A glutamine on one strand of the target, an HMA domain-containing protein from Polaribacter glomeratus, hydrogen-bonded to two consecutive backbone positions of a 65-residue minibinder. All structures and outcomes here reflect how a predictive model saw the interface, and none was measured in a laboratory.

Target sequence: MNKKKKKMKTKNNEKKSLRKTISYLFFFIILIFSNCNKDDTQPNCGCDSETKAIINESTQLIGAITYKEQTQSNSYYTNRYWITITDSSCSNCAQHMIVCNEDLITNEILSILNSQTSLNVKFSGELKEVCEKRFDISNISYQLLTLTKIELQ

Starting binder: GDDEEIDRLFKEFGKYLLVSIEIMRAQGRSPEHIAELFRAYQRARQDPTPENRREFLRAYRRVMQ

Computed backbone of the complex, before any changes:
């Protein structure tokens, strides 16, 4: 029996199975000869990174949405929408959630933000780690937010 | 063990401080317990003694019970 023919047939079947499925059979066959895993393609931070926390829709969390224009040349995450939570008992506390999927922001909200600096919204979504390291010397935190729902309060 | 769980909880709560507090409020948790938790967290952050960290954990558990 020719070992080349048997080996080539096995490889061809592996490639076909990968194209037809969402790679479950591909993972099985690849692991025989590879130590690579899915982490090679997923970044450690940013909008395409692992979800670190979830804000459920049932929570009906309230935050202020604003458009953050660039005012300095070295500002991060400018020219984007942010949702911010503050606390009246802590004047230097803030949690800034920088929106990843801005297409979920409704035309109603966008229209209001043309004439107002900020607007309270109800929202839900998935929090992800920002790529910039922040010093832990203040009560201001930053996350990226993939919205699952946003609506007028 | 338990010290590792306290460290993990303290870091996670601190990272999401205001989101966590607002979720607890939305869940109908006691406002007095939430205020105690906020103060205990700030104390343990400023002065991370084992006693202050255990006080943070106790305050957290009172909110969540």
């Amino acid at each position: 029996m020719n070992k080349k023919k048997k080996k080539m047939k096995t490889k061809n079947n592996e490639k076909k199975s990968l194209r037809k499925t969402i790679s479950y059979l591909f993972f099985f066959i690849i692991l025989i000869f590879s130590n690579c895993n899915k982490d090679d393609t997923q970044p450690n931070c940013g909008c395409d990174s692992e979800t670190k926390a979830i804000i459920n829709e049932s929570t009906q969390l309230i935050g202020a949405i604003t458009y953050k224009e660039q005012t300095q040349s070295n500002s991060y995450y400018t020219n984007r929408y942010w949702i911010t939570i503050t606390d009246s008992s802590c004047s230097n506390c803030a949690q800034h959630m920088i929106v990843c999927n801005e297409d979920l922001i409704t035309n109603e909200i966008l229209s209001i933000l043309n004439s107002q600096t900020s607007l309270n919204v109800k929202f839900s979504g998935e929090l992800k780690e920002v790529c910039e390291k922040r010093f832990d010397i203040s009560n201001i935190s930053y996350q990226l937010l993939t919205l699952t729902k946003i609506e007028l309060q | 063990g338990d010290d590792e769980e306290i460290d993990r909880l303290f870091k996670e709560f601190g990272k999401y401080l205001l989101v966590s507090i607002e979720i607890m409020r939305a869940q109908g948790r006691s406002p007095e317990h939430i205020a105690e938790l906020f103060r205990a967290y700030q104390r343990a952050r400023q002065d991370p003694t084992p006693e202050n960290r255990r006080e943070f954990l106790r305050a957290y558990r009172r909110v969540m019970q």

That glutamine was Q95, and its partners were L18 and V19 in the binder's second helix. The binder's K15 and Y16, just before this helix, and F38, in the third, also met the target. Each trial made one replacement in the reference, the best design up to that point.

In trial 1, Y16F was predicted to destabilize the complex. The loop tyrosine had rested against the target's A53, L127 and Q143. Phenylalanine kept all three and added K52, while the binder's L18 gained packing against Q95. The missing hydroxyl may have mattered, but the contacts did not explain the loss.

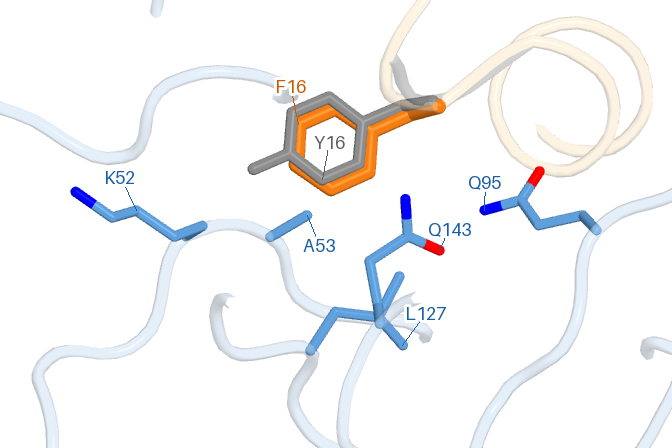
Y16F beside the target's K52, A53, L127 and Q143, with the old side chain gray, the new one orange and target residues blue. Each close-up shows one of several predicted models, with close polar atoms joined by dashes; the text counts only contacts that most of the models share.

The modelled interface deteriorated with R45H in trial 2. From the third helix, arginine had grazed the target's I137, S138 and N139, whereas histidine brushed only the latter two. L18 again gained contact with Q95, but the shorter reach at position 45 may have counted for more.

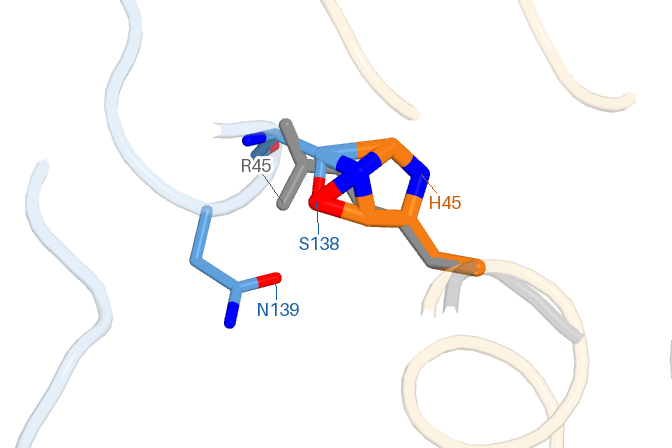
R45H with the target's S138 and N139.

Trial 3, E22V, was computed to be strongly unfavorable. This second-helix glutamate lay against the target's L61 and near the like charge of D87. Valine kept the L61 contact and removed that apparent repulsion, so the contacts left the result unexplained. Beta-branched side chains suit helices poorly, which may have contributed.

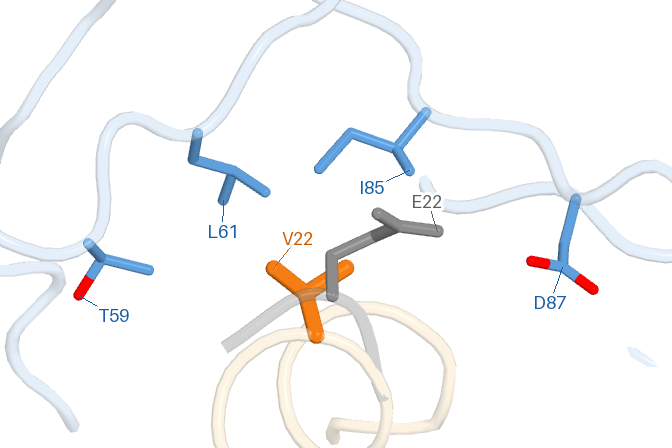
E22V among the target's T59, L61, I85 and D87.

Y16R, in trial 4, was predicted to impair binding severely. No reliable pose emerged, suggesting that a flexible, charged side chain could not stand in for a ring on the nonpolar surface of the target's A53 and L127.

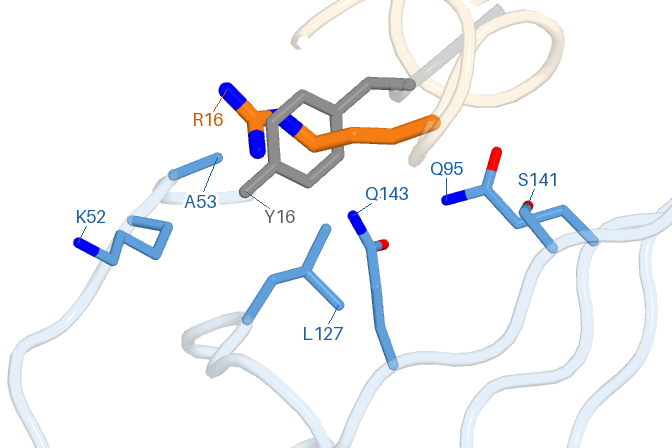
Y16R near the target's A53, L127 and Q143.

For trial 5, E22I was computed to be unfavorable. Isoleucine retained contact with the target's L61, and the binder's V19 traded M97 for L127. As with valine, removing the charge near D87 brought no net benefit.

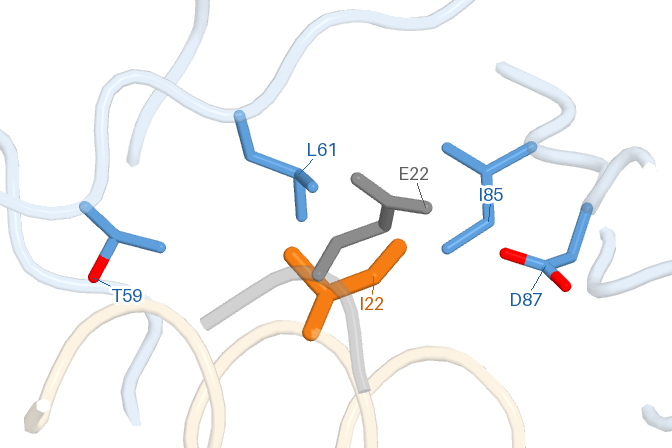
E22I with the target's T59, L61, I85 and D87.

With L18F in trial 6, the modelled interface deteriorated sharply. Leucine had nestled among the target's I85, T86, D87, C93 and A94, its backbone bonded to Q95. Phenylalanine could not be placed with confidence, perhaps because a rigid ring was too bulky for this pocket.

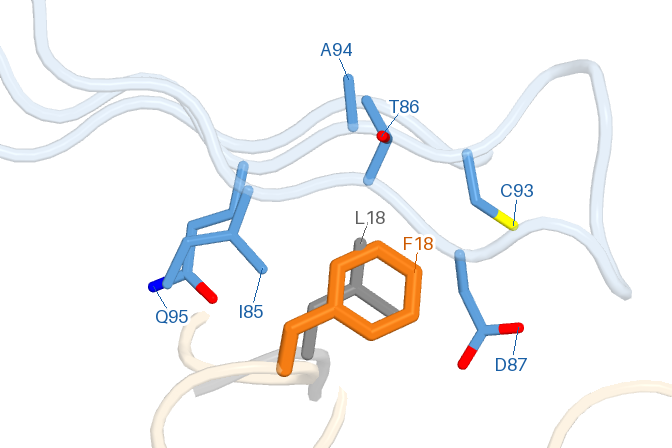
L18F amid the target's I85, D87, C93, A94 and Q95.

Trial 7, L18Y, was predicted to destabilize the complex greatly. The pose was again uncertain, consistent with a pocket that excluded aromatic rings with or without a hydroxyl.

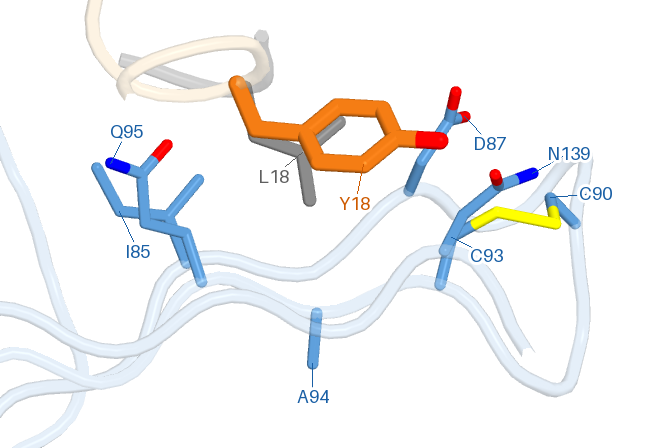
L18Y near the target's I85, D87, C93, A94 and Q95.

R45L was predicted to impair binding in trial 8. Like histidine, leucine skimmed the target's S138 and N139 but no longer reached I137. New packing between the binder's A26 and the target's T59 did not compensate.

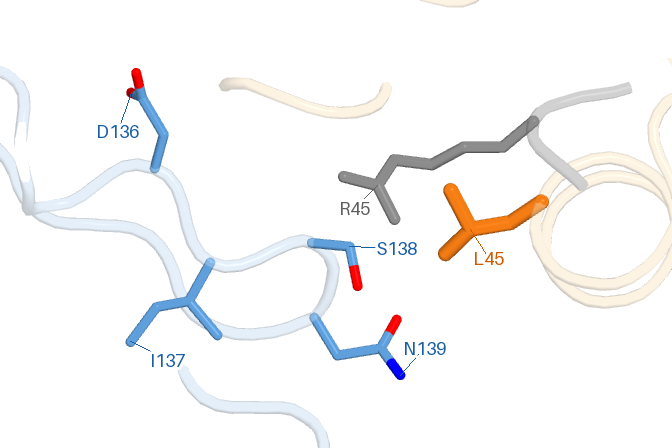
R45L alongside the target's D136, I137, S138 and N139.

In trial 9, L18M was predicted to stabilize the complex, and it became the reference. Methionine gave up the target's T86 but kept the other contacts, and now packed against Q95 as well as bonding to it through the backbone. Its flexible, unbranched chain probably fitted the pocket more easily. The binder's Q42 also gained a hydrogen bond to the target's N139.

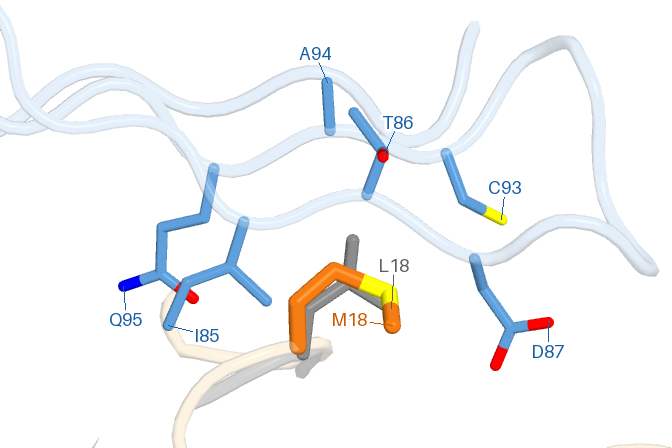
L18M among the target's I85, T86, D87, C93, A94 and Q95.

Trial 10, I23H, was computed to be highly unfavorable. In the new reference, this second-helix isoleucine leaned on the target's L61. Histidine instead packed against T59 and hydrogen-bonded to it, apparently a poor exchange for the nonpolar contact.

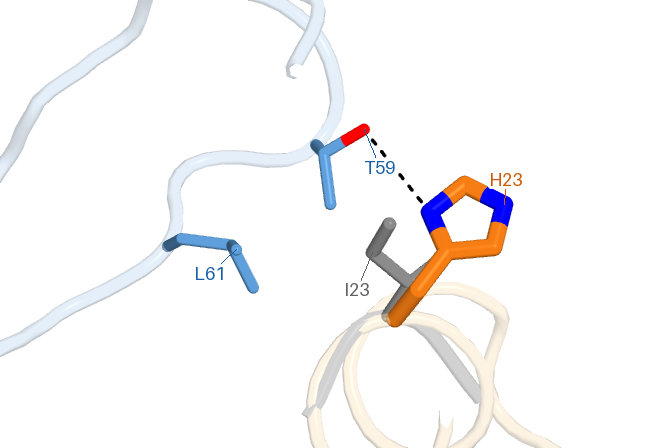
I23H beside the target's T59 and L61.

The modelled interface deteriorated markedly with Y16H in trial 11. No dependable pose was found, so a smaller, more polar ring seemed unable to reproduce tyrosine's packing on the target's A53, L127 and Q143.

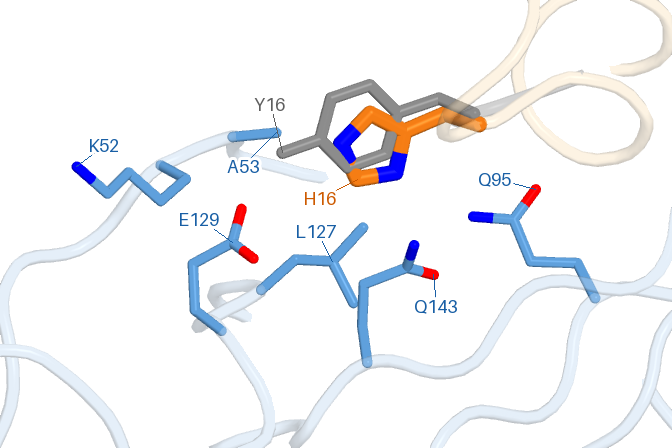
Y16H near the target's A53, L127 and Q143.

R45W, in trial 12, was predicted to destabilize the complex substantially. In this reference, arginine hydrogen-bonded to the target's N139 and the backbone of S138. Tryptophan merely packed against S138, and the bond from the binder's Q42 to N139 disappeared too. This polar patch appeared to prefer a long hydrogen-bond donor.

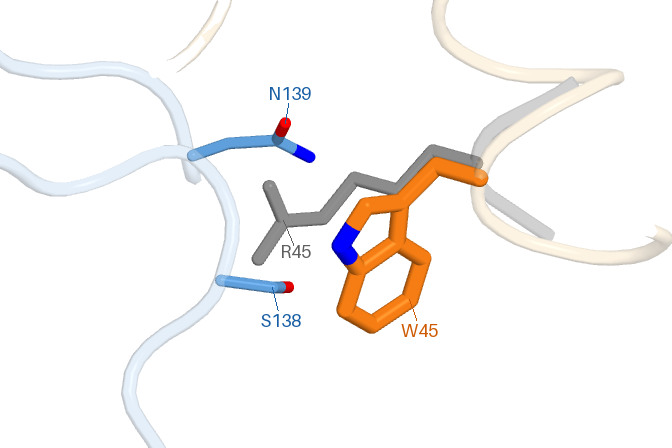
R45W with the target's S138 and N139.

For trial 13, Y16S was predicted to impair binding heavily. The pose became unreliable. Serine offered a hydroxyl but presumably too little surface to cover the target's A53 and L127.

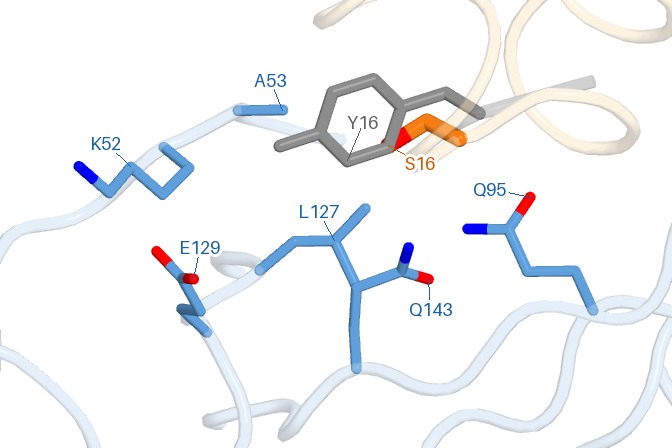
Y16S near the target's A53, L127 and Q143.

Trial 14 repeated E22I, now alongside M18, and was computed to be very unfavorable. Glutamate had still packed against the target's L61, but this time isoleucine left no trustworthy pose. The contacts did not show why the penalty had grown.

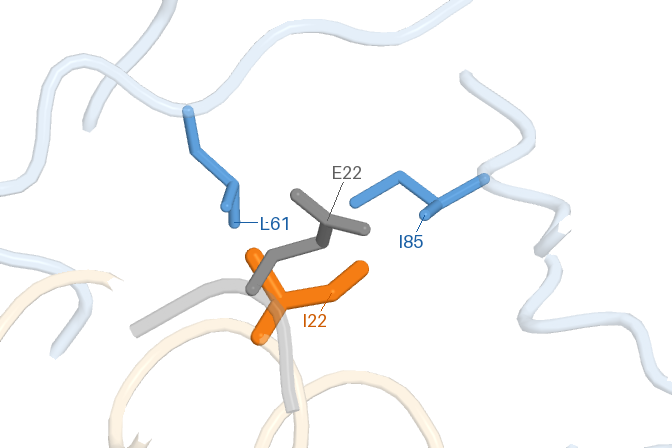
E22I beside the target's L61 and I85.

M18P was predicted to destabilize the complex severely in trial 15. No credible pose remained. Proline lacks a backbone NH and methionine's reach, so it probably compromised both the bond to the target's Q95 and the filling of the pocket.

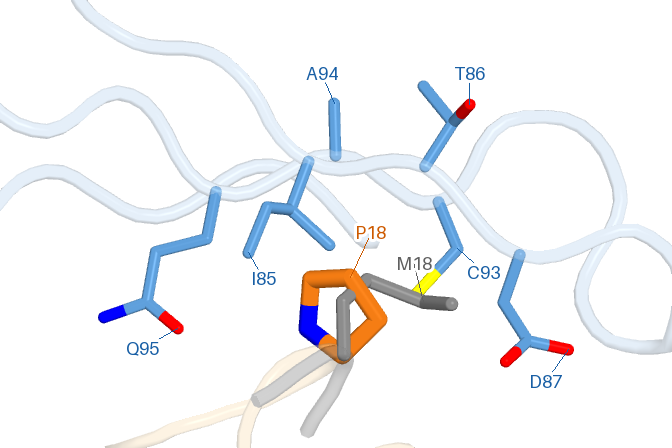
M18P amid the target's I85, D87, C93, A94 and Q95.

The modelled interface improved with Q42L in trial 16, and this design, carrying L18M+Q42L, became the reference. In the third helix, glutamine's hydrogen bond to the target's N139 gave way to leucine packing against C90, and the binder's F38 gained contact with D87. Nonpolar contact with the cysteine was apparently worth more than the bond, especially as R45 still engaged N139.

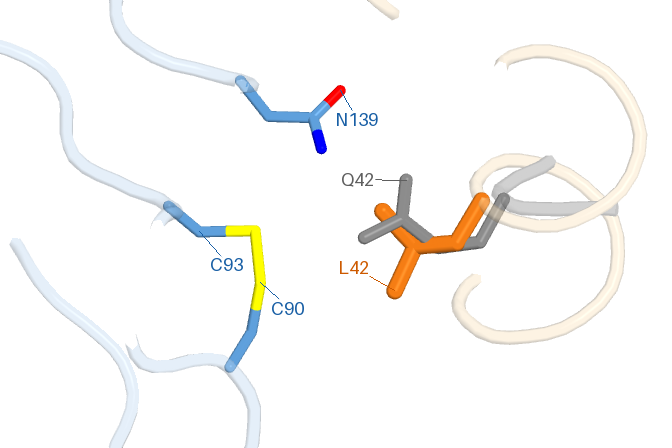
Q42L with the target's C90, C93 and N139.

In trial 17, I21L was computed to be roughly neutral and was not kept. Neither side chain at this second-helix position touched the target consistently. Elsewhere, the binder's M18 gained contact with T86, while its K15 lost a salt bridge to E129.

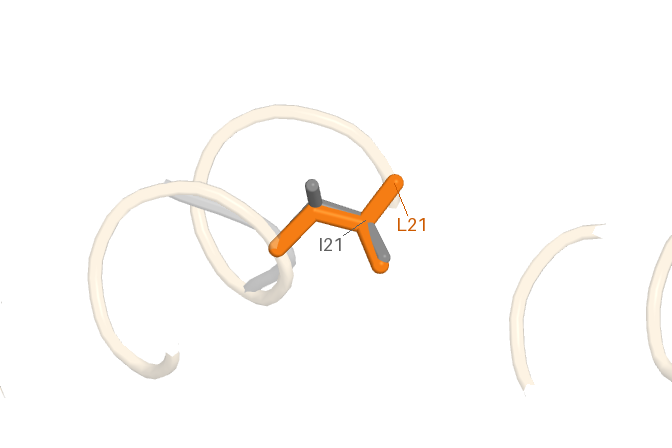
I21L, with no target residue close enough to be drawn.

L17R, in trial 18, was predicted to impair binding greatly. Near the start of the second helix, leucine had packed against the target's N139. Arginine yielded no well-defined pose, possibly because a long, charged side chain could not be accommodated so near the core of the interface.

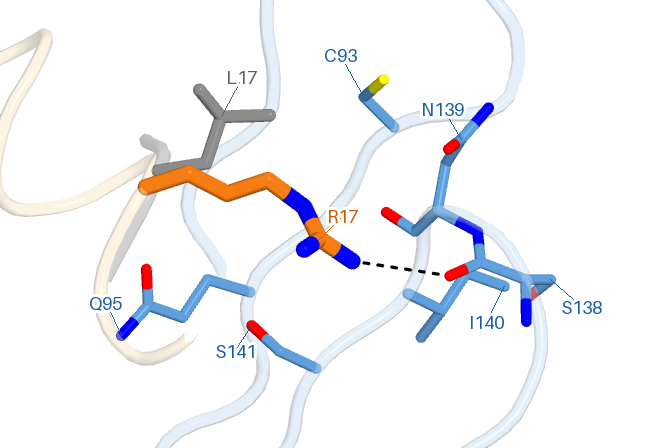
L17R near the target's Q95, S138, N139 and S141.

The best design overall was L18M+Q42L, which had a confidently modelled interface and was predicted to bind far better than the starting binder.

Final binder: GDDEEIDRLFKEFGKYLMVSIEIMRAQGRSPEHIAELFRAYLRARQDPTPENRREFLRAYRRVMQ

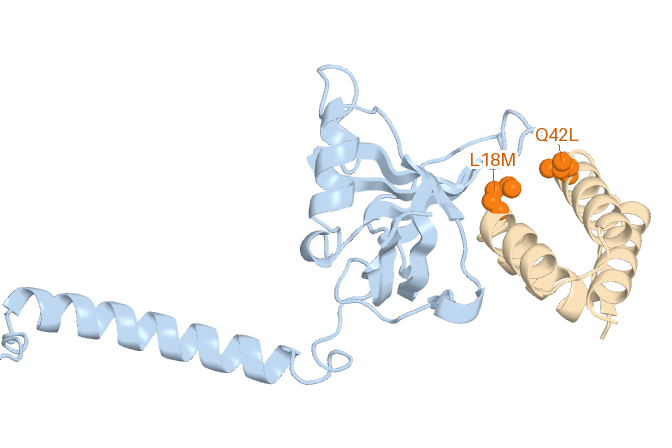
The final complex, with the target pale blue, the binder pale orange and the side chains that differ from the start as orange spheres.

The predictions favored a binder anchored by backbone hydrogen bonds from positions 18 and 19 to the target's Q95. Position 18 did best with a flexible nonpolar side chain, methionine over leucine, against the target's I85, D87 and A94. Position 16 called for tyrosine over the target's A53, L127 and Q143. Aliphatic side chains suited position 17 against N139, position 23 near T59 and L61, and position 42 against C90. Arginine was preferred at 45 for bonding to the target's S138 and N139, and glutamate at 22 despite the nearby D87.

The binder's K15 and R25 formed salt bridges with the target's E129 and D87, while V19 and F38 supplied further packing, though none of these was varied. The predictions argued against aromatic rings or proline at 18, small or charged substitutes at 16, arginine at 17, beta-branched residues at 22, histidine at 23, and histidine, leucine or tryptophan at 45.